Editing an antibody Fv against tubulin-specific chaperone A

The starting design is an antibody Fv set against the helices of tubulin-specific chaperone A from Gamasina, whose sequence here may represent a single domain.

Target: MSSKPDPRLRTIKIKSGTVNRLAKEVVAYQKESVREEERLAKMKSEGQEENRIKLQEKVILESQMMIPDCRKRLITAWEELEALLSSEKDLEENEDYISARKILDEAQPQLA

Starting design: VH: EVQLVESGGGLVQPGKSLKLSCEASGFSISSYEFHWVRQAPGRGLESVAYISEDGSTIKYADAVKGRFTVSRDNAKNLLFLQMNILKSEDTAMYYCARQLPAPVYWGQGTMVTVSS VL: DIQMTQSPSSLPASLGDRVTINCQASQDVGDYLNWYQQKPGKAPKLLIYYISSLADGVPSRFSGSGSGRDSSFTISSLESEDIGSYYCQQSIEELWTFGPGTKLEIK

Modelled complex:
Amino acid sequence: MSSKPDPRLRTIKIKSGTVNRLAKEVVAYQKESVREEERLAKMKSEGQEENRIKLQEKVILESQMMIPDCRKRLITAWEELEALLSSEKDLEENEDYISARKILDEAQPQLA
Amino acid sequence: EVQLVESGGGLVQPGKSLKLSCEASGFSISSYEFHWVRQAPGRGLESVAYISEDGSTIKYADAVKGRFTVSRDNAKNLLFLQMNILKSEDTAMYYCARQLPAPVYWGQGTMVTVSS
Amino acid sequence: DIQMTQSPSSLPASLGDRVTINCQASQDVGDYLNWYQQKPGKAPKLLIYYISSLADGVPSRFSGSGSGRDSSFTISSLESEDIGSYYCQQSIEELWTFGPGTKLEIK
């Protein structure tokens, strides 16, 4: 059996890894934003110092700015992988190809 | 603040077992992937294990496959590394790390010394 | 398994020098190439992610450039607190791989 993968399959695997990673990052940043907002609300209810509250607000803003950037990277990566799979349909029975298609489908809700 | 604190290290004889823990505070681990990374004295960093958010995907470095088991208890905010059949080459500082979001958070490490 | 290499392995430099460390990956890791600084006895600290993005709180004298196959880490003007070891790392796969490290020393 082959000891070295087809270069096209290696490219598919790397590009699908990029899509998968970016999709997880978008979700992680979104969840972190919710957690940091909850922390801010708790700090305010506890009457913490104004400068500590403003520092927490800055953390939230910086975290929230990561979401549009990460989503933009995801859209680009998603489109590149989709185009690659469309051009390499002769590989469609290969497990790496099938896995990449699954990753595209699962990542699609995060494009919005 | 967000913290990761490793514990459970120590001096053990070859062939024995240790269980390391990583306790997270300031966030819930349930949404995050975690890694165990080790560093032998005077050496570089070596990835040991990976565990996904719900524990459904687990990966091990070849050097530890069949001997180490990673697990998580999301309700208690704990990660674990069960190390069996320890060898002298397992001597290292062991770190747990949360992958996302940036910056990546690392614990301070716990030292494991395997020596007869 | 993705192999990461670094050069040089040891780098003596003077304060104020421009310092460059190179990293190569055996396979293209896309944008998932990161740089860490490690001080003796401390956990690694993320400096650069996505090849060239500065982590929060990292001084602007640090920078990264290149690609997922060939990347560089640069300190524009070396300061005494920059002594330590530097590692490149791929994070595209579930198991990370680190470069062997570069020990930066003031001569």

Numbering is sequential along each chain. Binder residues are marked VH or VL, and unmarked residues belong to the target. The structures are models, so every effect on binding is a prediction.

VH meets a charged stretch: VH E33 forms salt bridges with R21 and K24, VH E53 pairs with K24, and VH Y32 hydrogen-bonds to E32. In CDR-H3, VH L100 rests on E25 and A28, and VH P101 on Y29. Across the interface, VL Y32 and VL Y50 hydrogen-bond to E25, VL D31 pairs with R73, and VL I92 covers I14 and G17. Each step edits the incumbent, the best design so far, and is judged against it.

1. Q: What does VH Y32->F/VL Y50->F do? A: It gives a much poorer predicted binder, and the start remains the incumbent. Each edit removes a hydroxyl: that of VH Y32 in CDR-H1 bonds to E32, and that of VL Y50 in CDR-L2 to E25. Either loss could matter, but no reliable pose emerges to separate them.

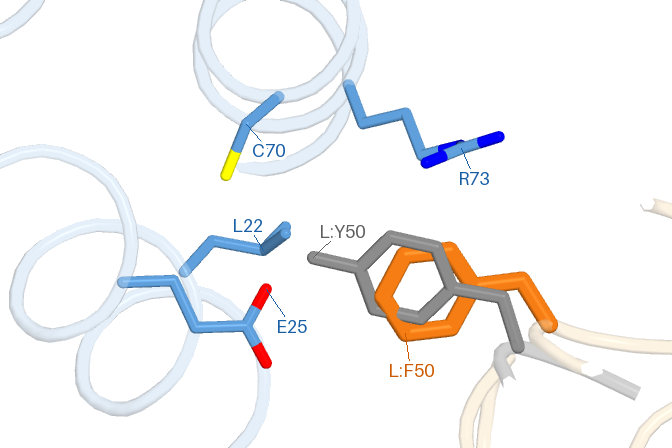
VL Y50->F beside target L22, E25, C70 and R73, with the old side chain gray, the new one orange and target residues blue. Here and below, any dashes link polar atoms that lie close in one sampled model; the description keeps to bonds found in a majority of the models.

2. Q: How does VH F27->V/VH E33->I fare? A: This is a far poorer predicted binder and is dropped. In CDR-H1, VH F27 only grazes R35, while VH E33 pairs with R21 and K24. A branched hydrocarbon may sit badly beside those charges, though the model finds no convincing placement to check.

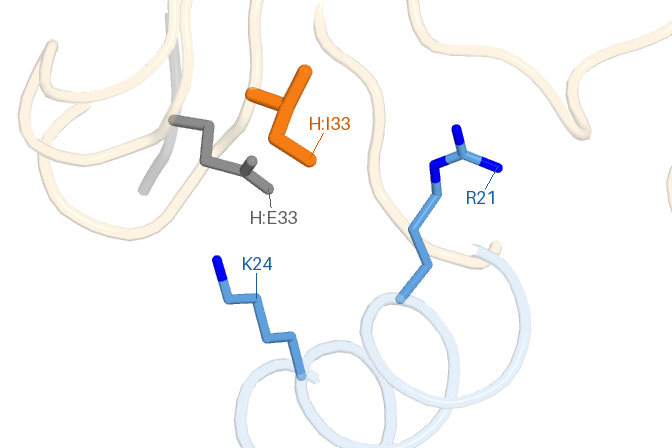
VH E33->I with target R21 and K24.

3. Q: What about VH E33->V/VL D31->E? A: Again a much poorer predicted binder results, so the start stands. Valine puts another branched, nonpolar group where VH E33 meets R21 and K24, while the CDR-L1 edit lengthens the acid facing R73. The pose is too uncertain to reveal new contacts.

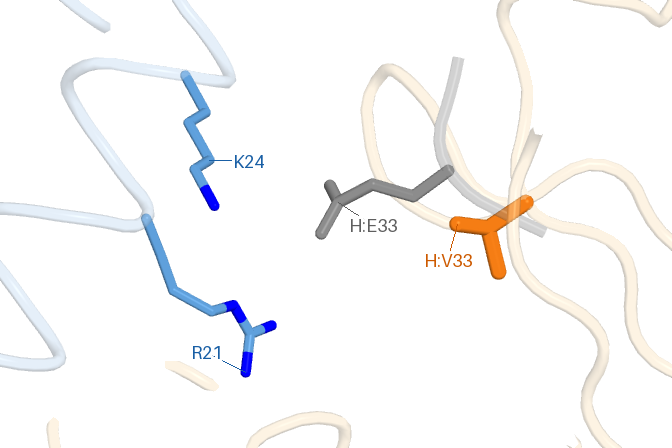
VH E33->V near target R21 and K24.

4. Q: And VL D31->E/VL Y32->M? A: The pair makes a better predicted binder, the new incumbent. VL E31 keeps the salt bridge to R73. VL M32 gives up tyrosine's bond to E25 but still packs against R21 and L22, and VL Y50 now reaches L22 too. Flexible methionine may let these neighbors settle together. Since VL E31 is tolerated here, VH V33 is the likelier problem in step 3.

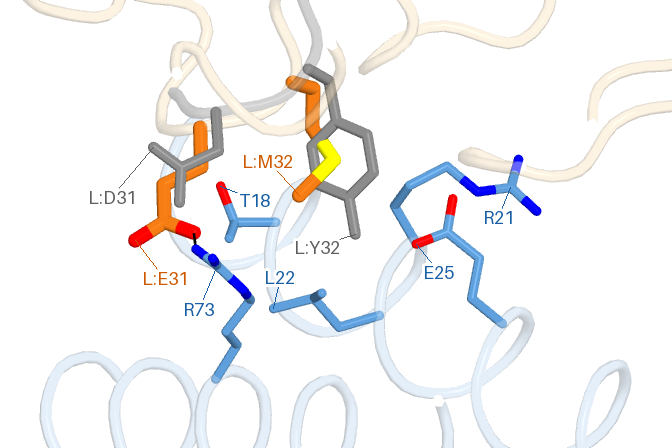
VL Y32->M and VL D31->E among target T18, R21, L22, E25 and R73.

5. Q: What follows from VH S28->T/VH E53->K/VL G30->Q? A: A far poorer predicted binder, which is discarded. The original residues only brush the target: VH S28 at R35, VH E53 at K24, and VL G30 at I14 and T18. Lysine might repel K24, or glutamine might crowd CDR-L1, but without a trustworthy pose the cause stays open.

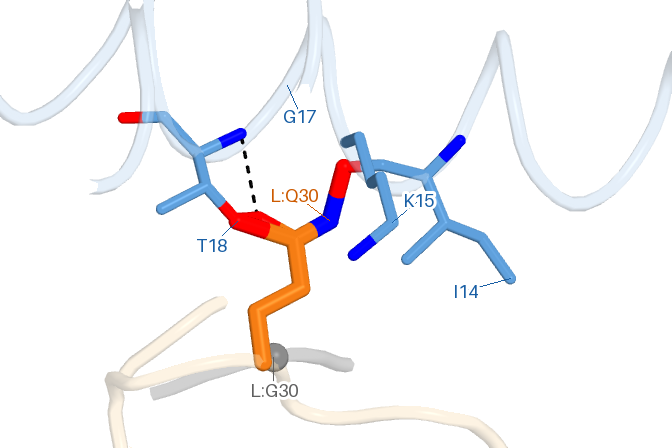
VL G30->Q next to target I14, K15, G17 and T18.

6. Q: How does VH G26->L/VH E33->W compare? A: It is a poorer predicted binder and is not kept. VH L26 trades a faint touch on R35 for packing against L55 and a backbone bond to R39. VH W33 lies across R21, K24 and E25 without the salt bridges. The pose shifts, perhaps to fit the added bulk, and VH L100 leaves A28.

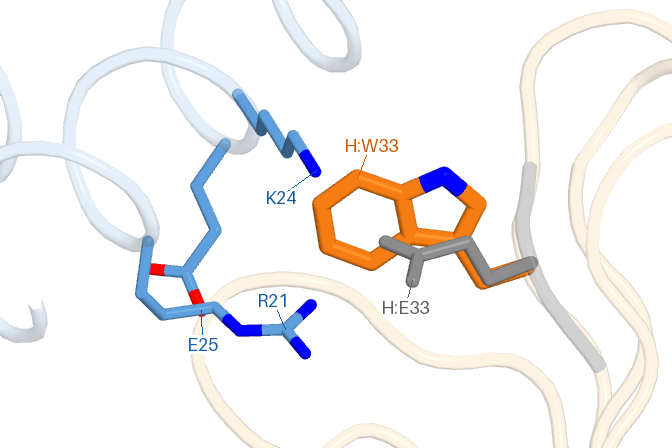
VH E33->W with target R21, K24 and E25, the old binder laid onto the new pose.

7. Q: What comes of VH E53->D/VL Q27->E? A: The design is about as good a predicted binder as the incumbent, which stays. In CDR-H2, VH D53 pairs with K31 instead of brushing K24, and VL E27 adds a salt bridge to its packing on R10. Lost contacts, between VH R98 and E32 and between VH L100 and A28, may offset these gains.

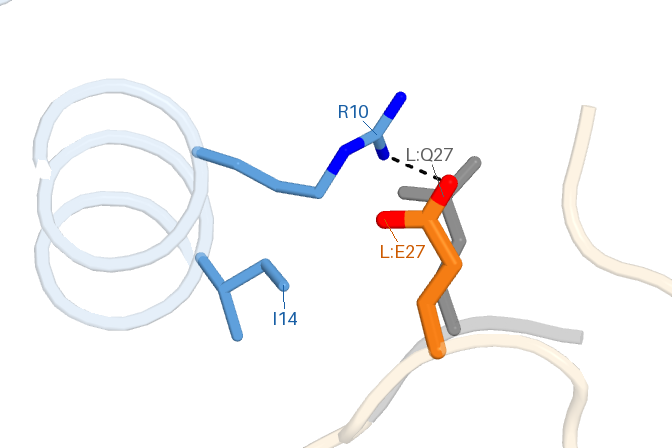
VL Q27->E beside target R10 and I14.

8. Q: What is the effect of VH P103->R/VL I92->V? A: A better predicted binder emerges and becomes the incumbent. VH P103 has no lasting contact, whereas arginine reaches from CDR-H3 to pair with E32 and E62 and hydrogen-bond to S63. In CDR-L3, VL V92 keeps G17 and exchanges I14 for T18, while VL I2 and VL Q27 cover I14. The new reach of CDR-H3 plausibly helps, though neither edit is tested alone.

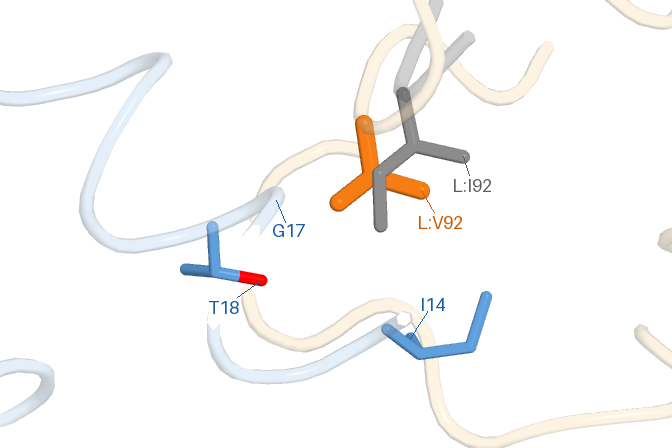
VL I92->V with target I14, G17 and T18.

9. Q: Where does VH S31->L/VH E33->Q/VL D28->N lead? A: To a poorer predicted binder, so the incumbent holds. VH L31 packs against K31 but loses serine's bond to R35. VH Q33 keeps only a hydrogen bond to R21, and VL N28 skims I14 as before. VH Y32 also loses its bond to E32. Weaker polar pairing across CDR-H1 may add up.

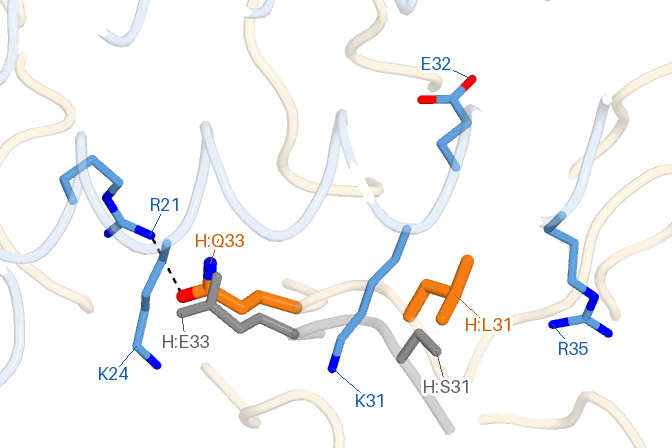
VH S31->L and VH E33->Q facing target R21, K24, K31, E32 and R35.

10. Q: How about VH S31->D/VL S91->T? A: This better predicted binder takes over as incumbent. VH D31 turns the hydrogen bond with R35 into a salt bridge and packs against K31 and R35, so an acid seems suited to this basic patch. VL T91, like the serine, hardly reaches R21. The contacts point to the VH edit without isolating it.

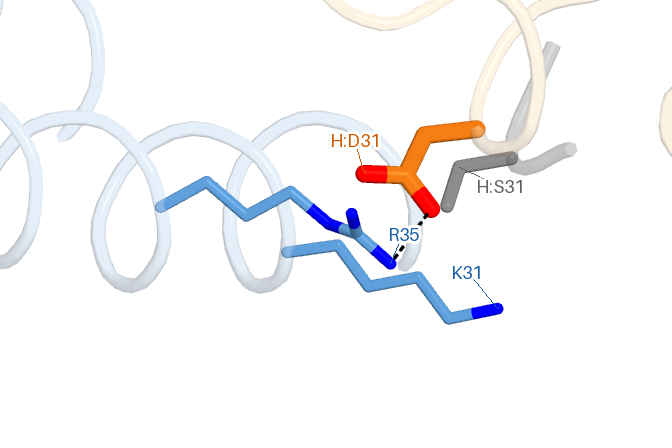
VH S31->D by target K31 and R35.

11. Q: What happens with VH P101->G/VH R103->L/VL V92->Y? A: The result is a better predicted binder, and all three edits carry forward. VH G101 gives up most of proline's packing on E25 and Y29. VH L103 swaps salt bridges to E32 and E62 for packing on E62 and M66, and VH Y32 and VH L100 close onto E32. VL Y92 covers I14, G17 and T18 and bonds to the I14 backbone. Better surface fit may outweigh the lost charge pairs.

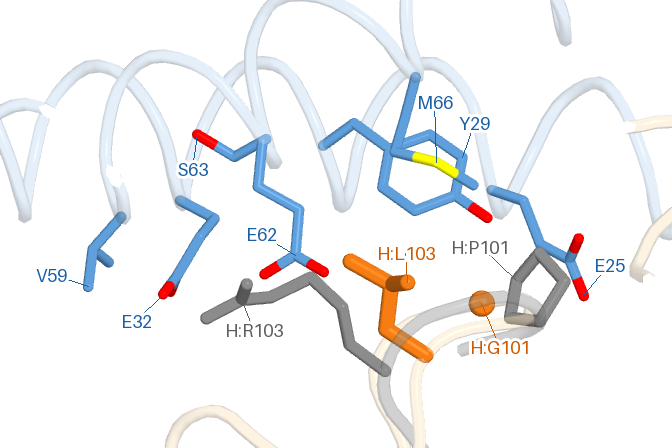
VH R103->L and VH P101->G amid target E25, Y29, E32, E62 and M66.

12. Q: What does VH F27->L/VH Y32->D/VL Y92->K change? A: Very little: it is a comparable predicted binder and is not adopted. VH L27 presses closer to R39. VH D32 replaces the bond to E32 with an awkward pairing of like charges, but takes over the R35 salt bridge from VH D31. VL K92 keeps the I14 backbone bond and G17 contact and hydrogen-bonds to T18. These exchanges appear to balance.

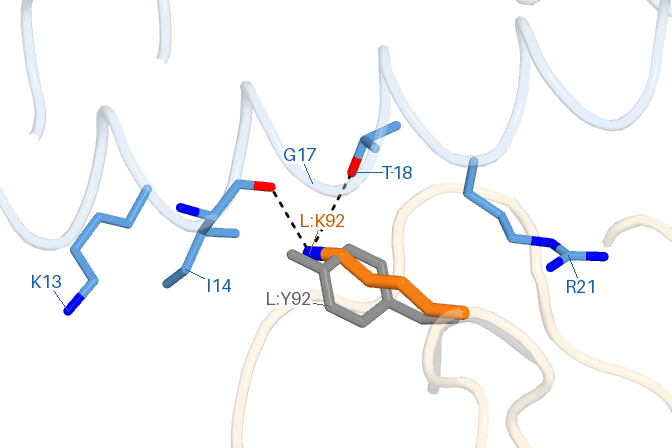
VL Y92->K alongside target I14, G17, T18 and R21.

13. Q: How does VH Y32->D/VL Y50->F turn out? A: It is a much poorer predicted binder and is set aside. VH D32 sits by E32 and pairs with R35 as in step 12, where it is tolerated, so suspicion falls on VL F50. The ring still touches L22 and R73, but loses the bonds to E25 and Y29 and the packing on Y29 and C70. Nearby, VL S52 lets go of R73 and VL S53 of D69. The hydroxyl seems to hold CDR-L2 in place.

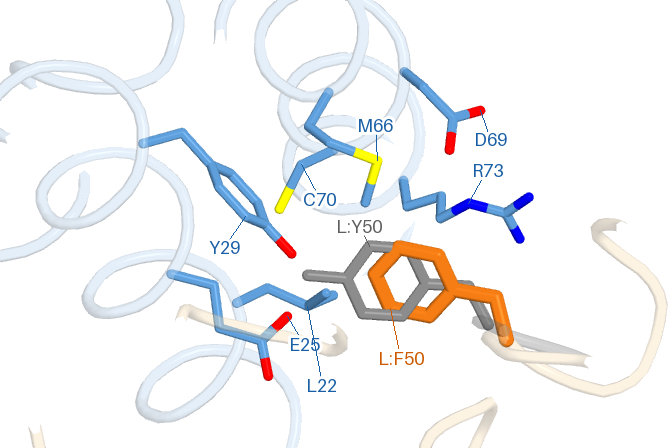
VL Y50->F surrounded by target L22, E25, Y29, D69, C70 and R73.

14. Q: What results from VH L100->R/VL Y49->F? A: The incumbent stays, as this is a poorer predicted binder. VH R100 gains a salt bridge to E32 but abandons leucine's packing on A28 and Y29, while VL F49, in the framework, still rests on M66. The charge pair probably fails to repay the lost nonpolar contact.

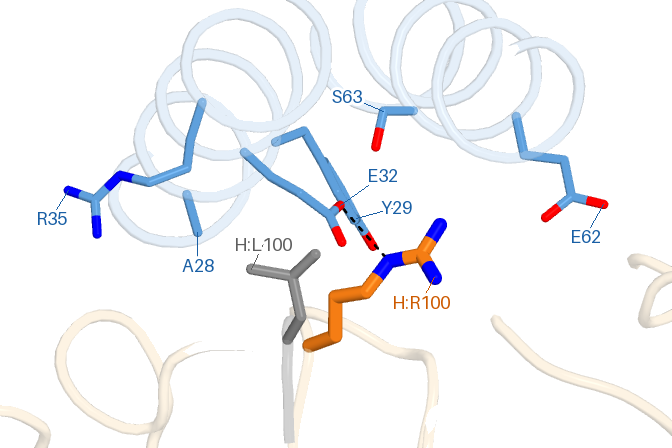
VH L100->R near target A28, Y29, E32 and R35.

15. Q: And VH Y32->N/VL M32->V? A: The variant is neither a clearly better nor a clearly poorer predicted binder, and is not kept. VH N32 loses hold of E32, and VL V32 retains R21 but not T18 or L22. New packing by VH S28, VH D31 and VH E33 may compensate, suggesting that neither replaced side chain is essential.

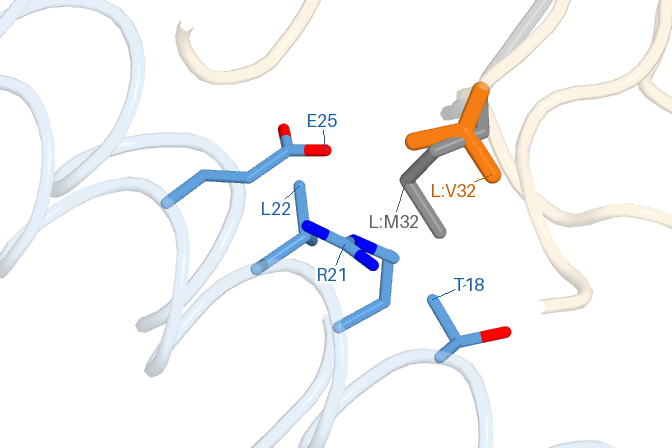
VL M32->V with target T18, R21, L22 and E25.

16. Q: What is the outcome of VH E33->G/VL S52->T? A: A roughly equal predicted binder, leaving the incumbent in place. Glycine forfeits the salt bridges to R21 and K24, and VH E53 also releases K24. VL T52 preserves the bond to R73, and the VL T91 backbone picks up R21. The bridges thus look dispensable here, and earlier setbacks involving VH position 33 may reflect ill-fitting replacements or accompanying edits.

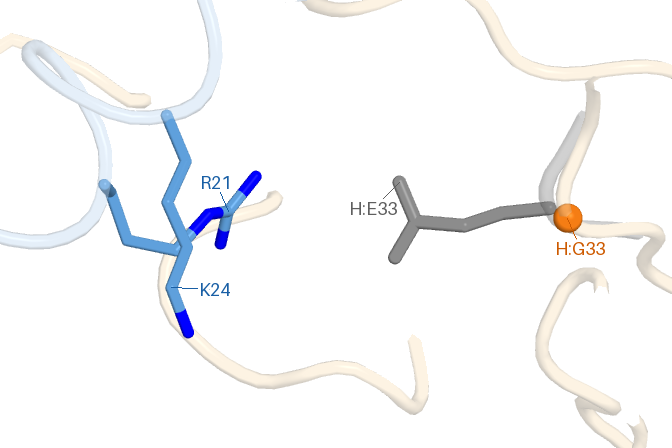
VH E33->G opposite target R21 and K24.

17. Q: How does VH D31->R/VL Y50->L do? A: Being a far poorer predicted binder, it is dropped. VH R31 puts a positive charge against R35 in place of a salt bridge. VL L50 keeps contact with L22 and R73 but loses E25, Y29 and C70. Both edits plausibly hurt, and the VL losses echo step 13.

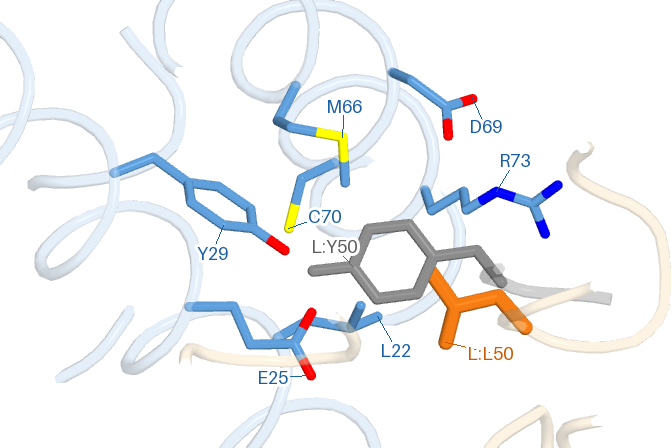
VL Y50->L among target L22, E25, Y29, C70 and R73.

18. Q: What does VH G101->Q/VL E31->G produce? A: It produces a much poorer predicted binder and is not retained. VH Q101 presses on E25, A28 and Y29, where glycine makes little contact, while VL G31 loses the R73 salt bridge and the packing on L22. VH E33 and VH E53 also lose their salt bridges, although step 16 tolerates that. Crowding at CDR-H3, the missing VL acid, or both may be responsible.

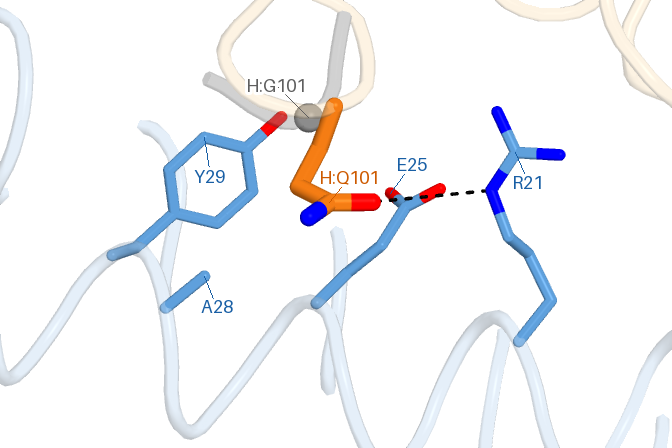
VH G101->Q against target R21, E25, A28 and Y29.

The best design overall is the incumbent from step 11, a far better predicted binder than the start, with a confidently modeled interface. It carries VH S31->D/VH P101->G/VH P103->L and VL D31->E/VL Y32->M/VL S91->T/VL I92->Y.

Final design: VH: EVQLVESGGGLVQPGKSLKLSCEASGFSISDYEFHWVRQAPGRGLESVAYISEDGSTIKYADAVKGRFTVSRDNAKNLLFLQMNILKSEDTAMYYCARQLGALVYWGQGTMVTVSS VL: DIQMTQSPSSLPASLGDRVTINCQASQDVGEMLNWYQQKPGKAPKLLIYYISSLADGVPSRFSGSGSGRDSSFTISSLESEDIGSYYCQQTYEELWTFGPGTKLEIK

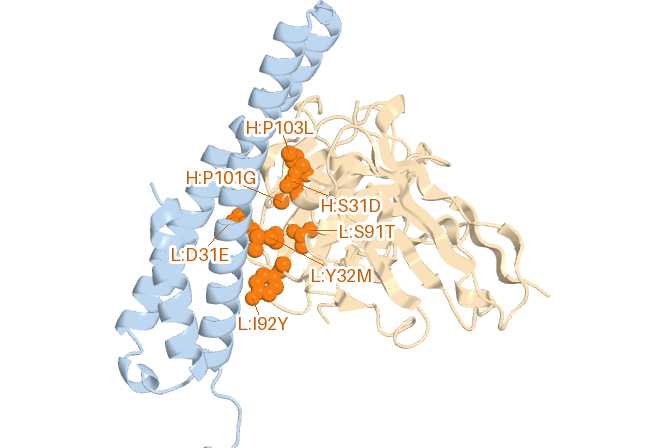
The whole final complex, with the target pale blue, the binder pale orange and the side chains that differ from the start as orange spheres.

What does this target want from a binder? The predictions most consistently favor tyrosine at VL 50, packing among L22, Y29, C70 and R73 while hydrogen-bonding to E25 and Y29. Around it they favor an acid at VL 31 for R73, and small hydroxyl side chains at VL 52 and VL 53 for R73 and D69. An acid at VH 31 suits R35. In CDR-H3, they favor leucine at VH 100 against A28 and Y29, leucine at VH 103 against E62 and M66, and a compact residue at VH 101. VL 92 does well with a long side chain that covers G17 and bonds to the I14 backbone. VH 32 and VL 32 allow some variety, and VH 33 accepts glutamate or glycine.

The predictions disfavor removing the VL Y50 hydroxyl, stripping the acid from VL 31, placing positive charge at VH 31, VH 53 or VH 100, and putting branched or bulky nonpolar residues at VH 33. Because every step combines edits, these preferences are inferences about the individual positions.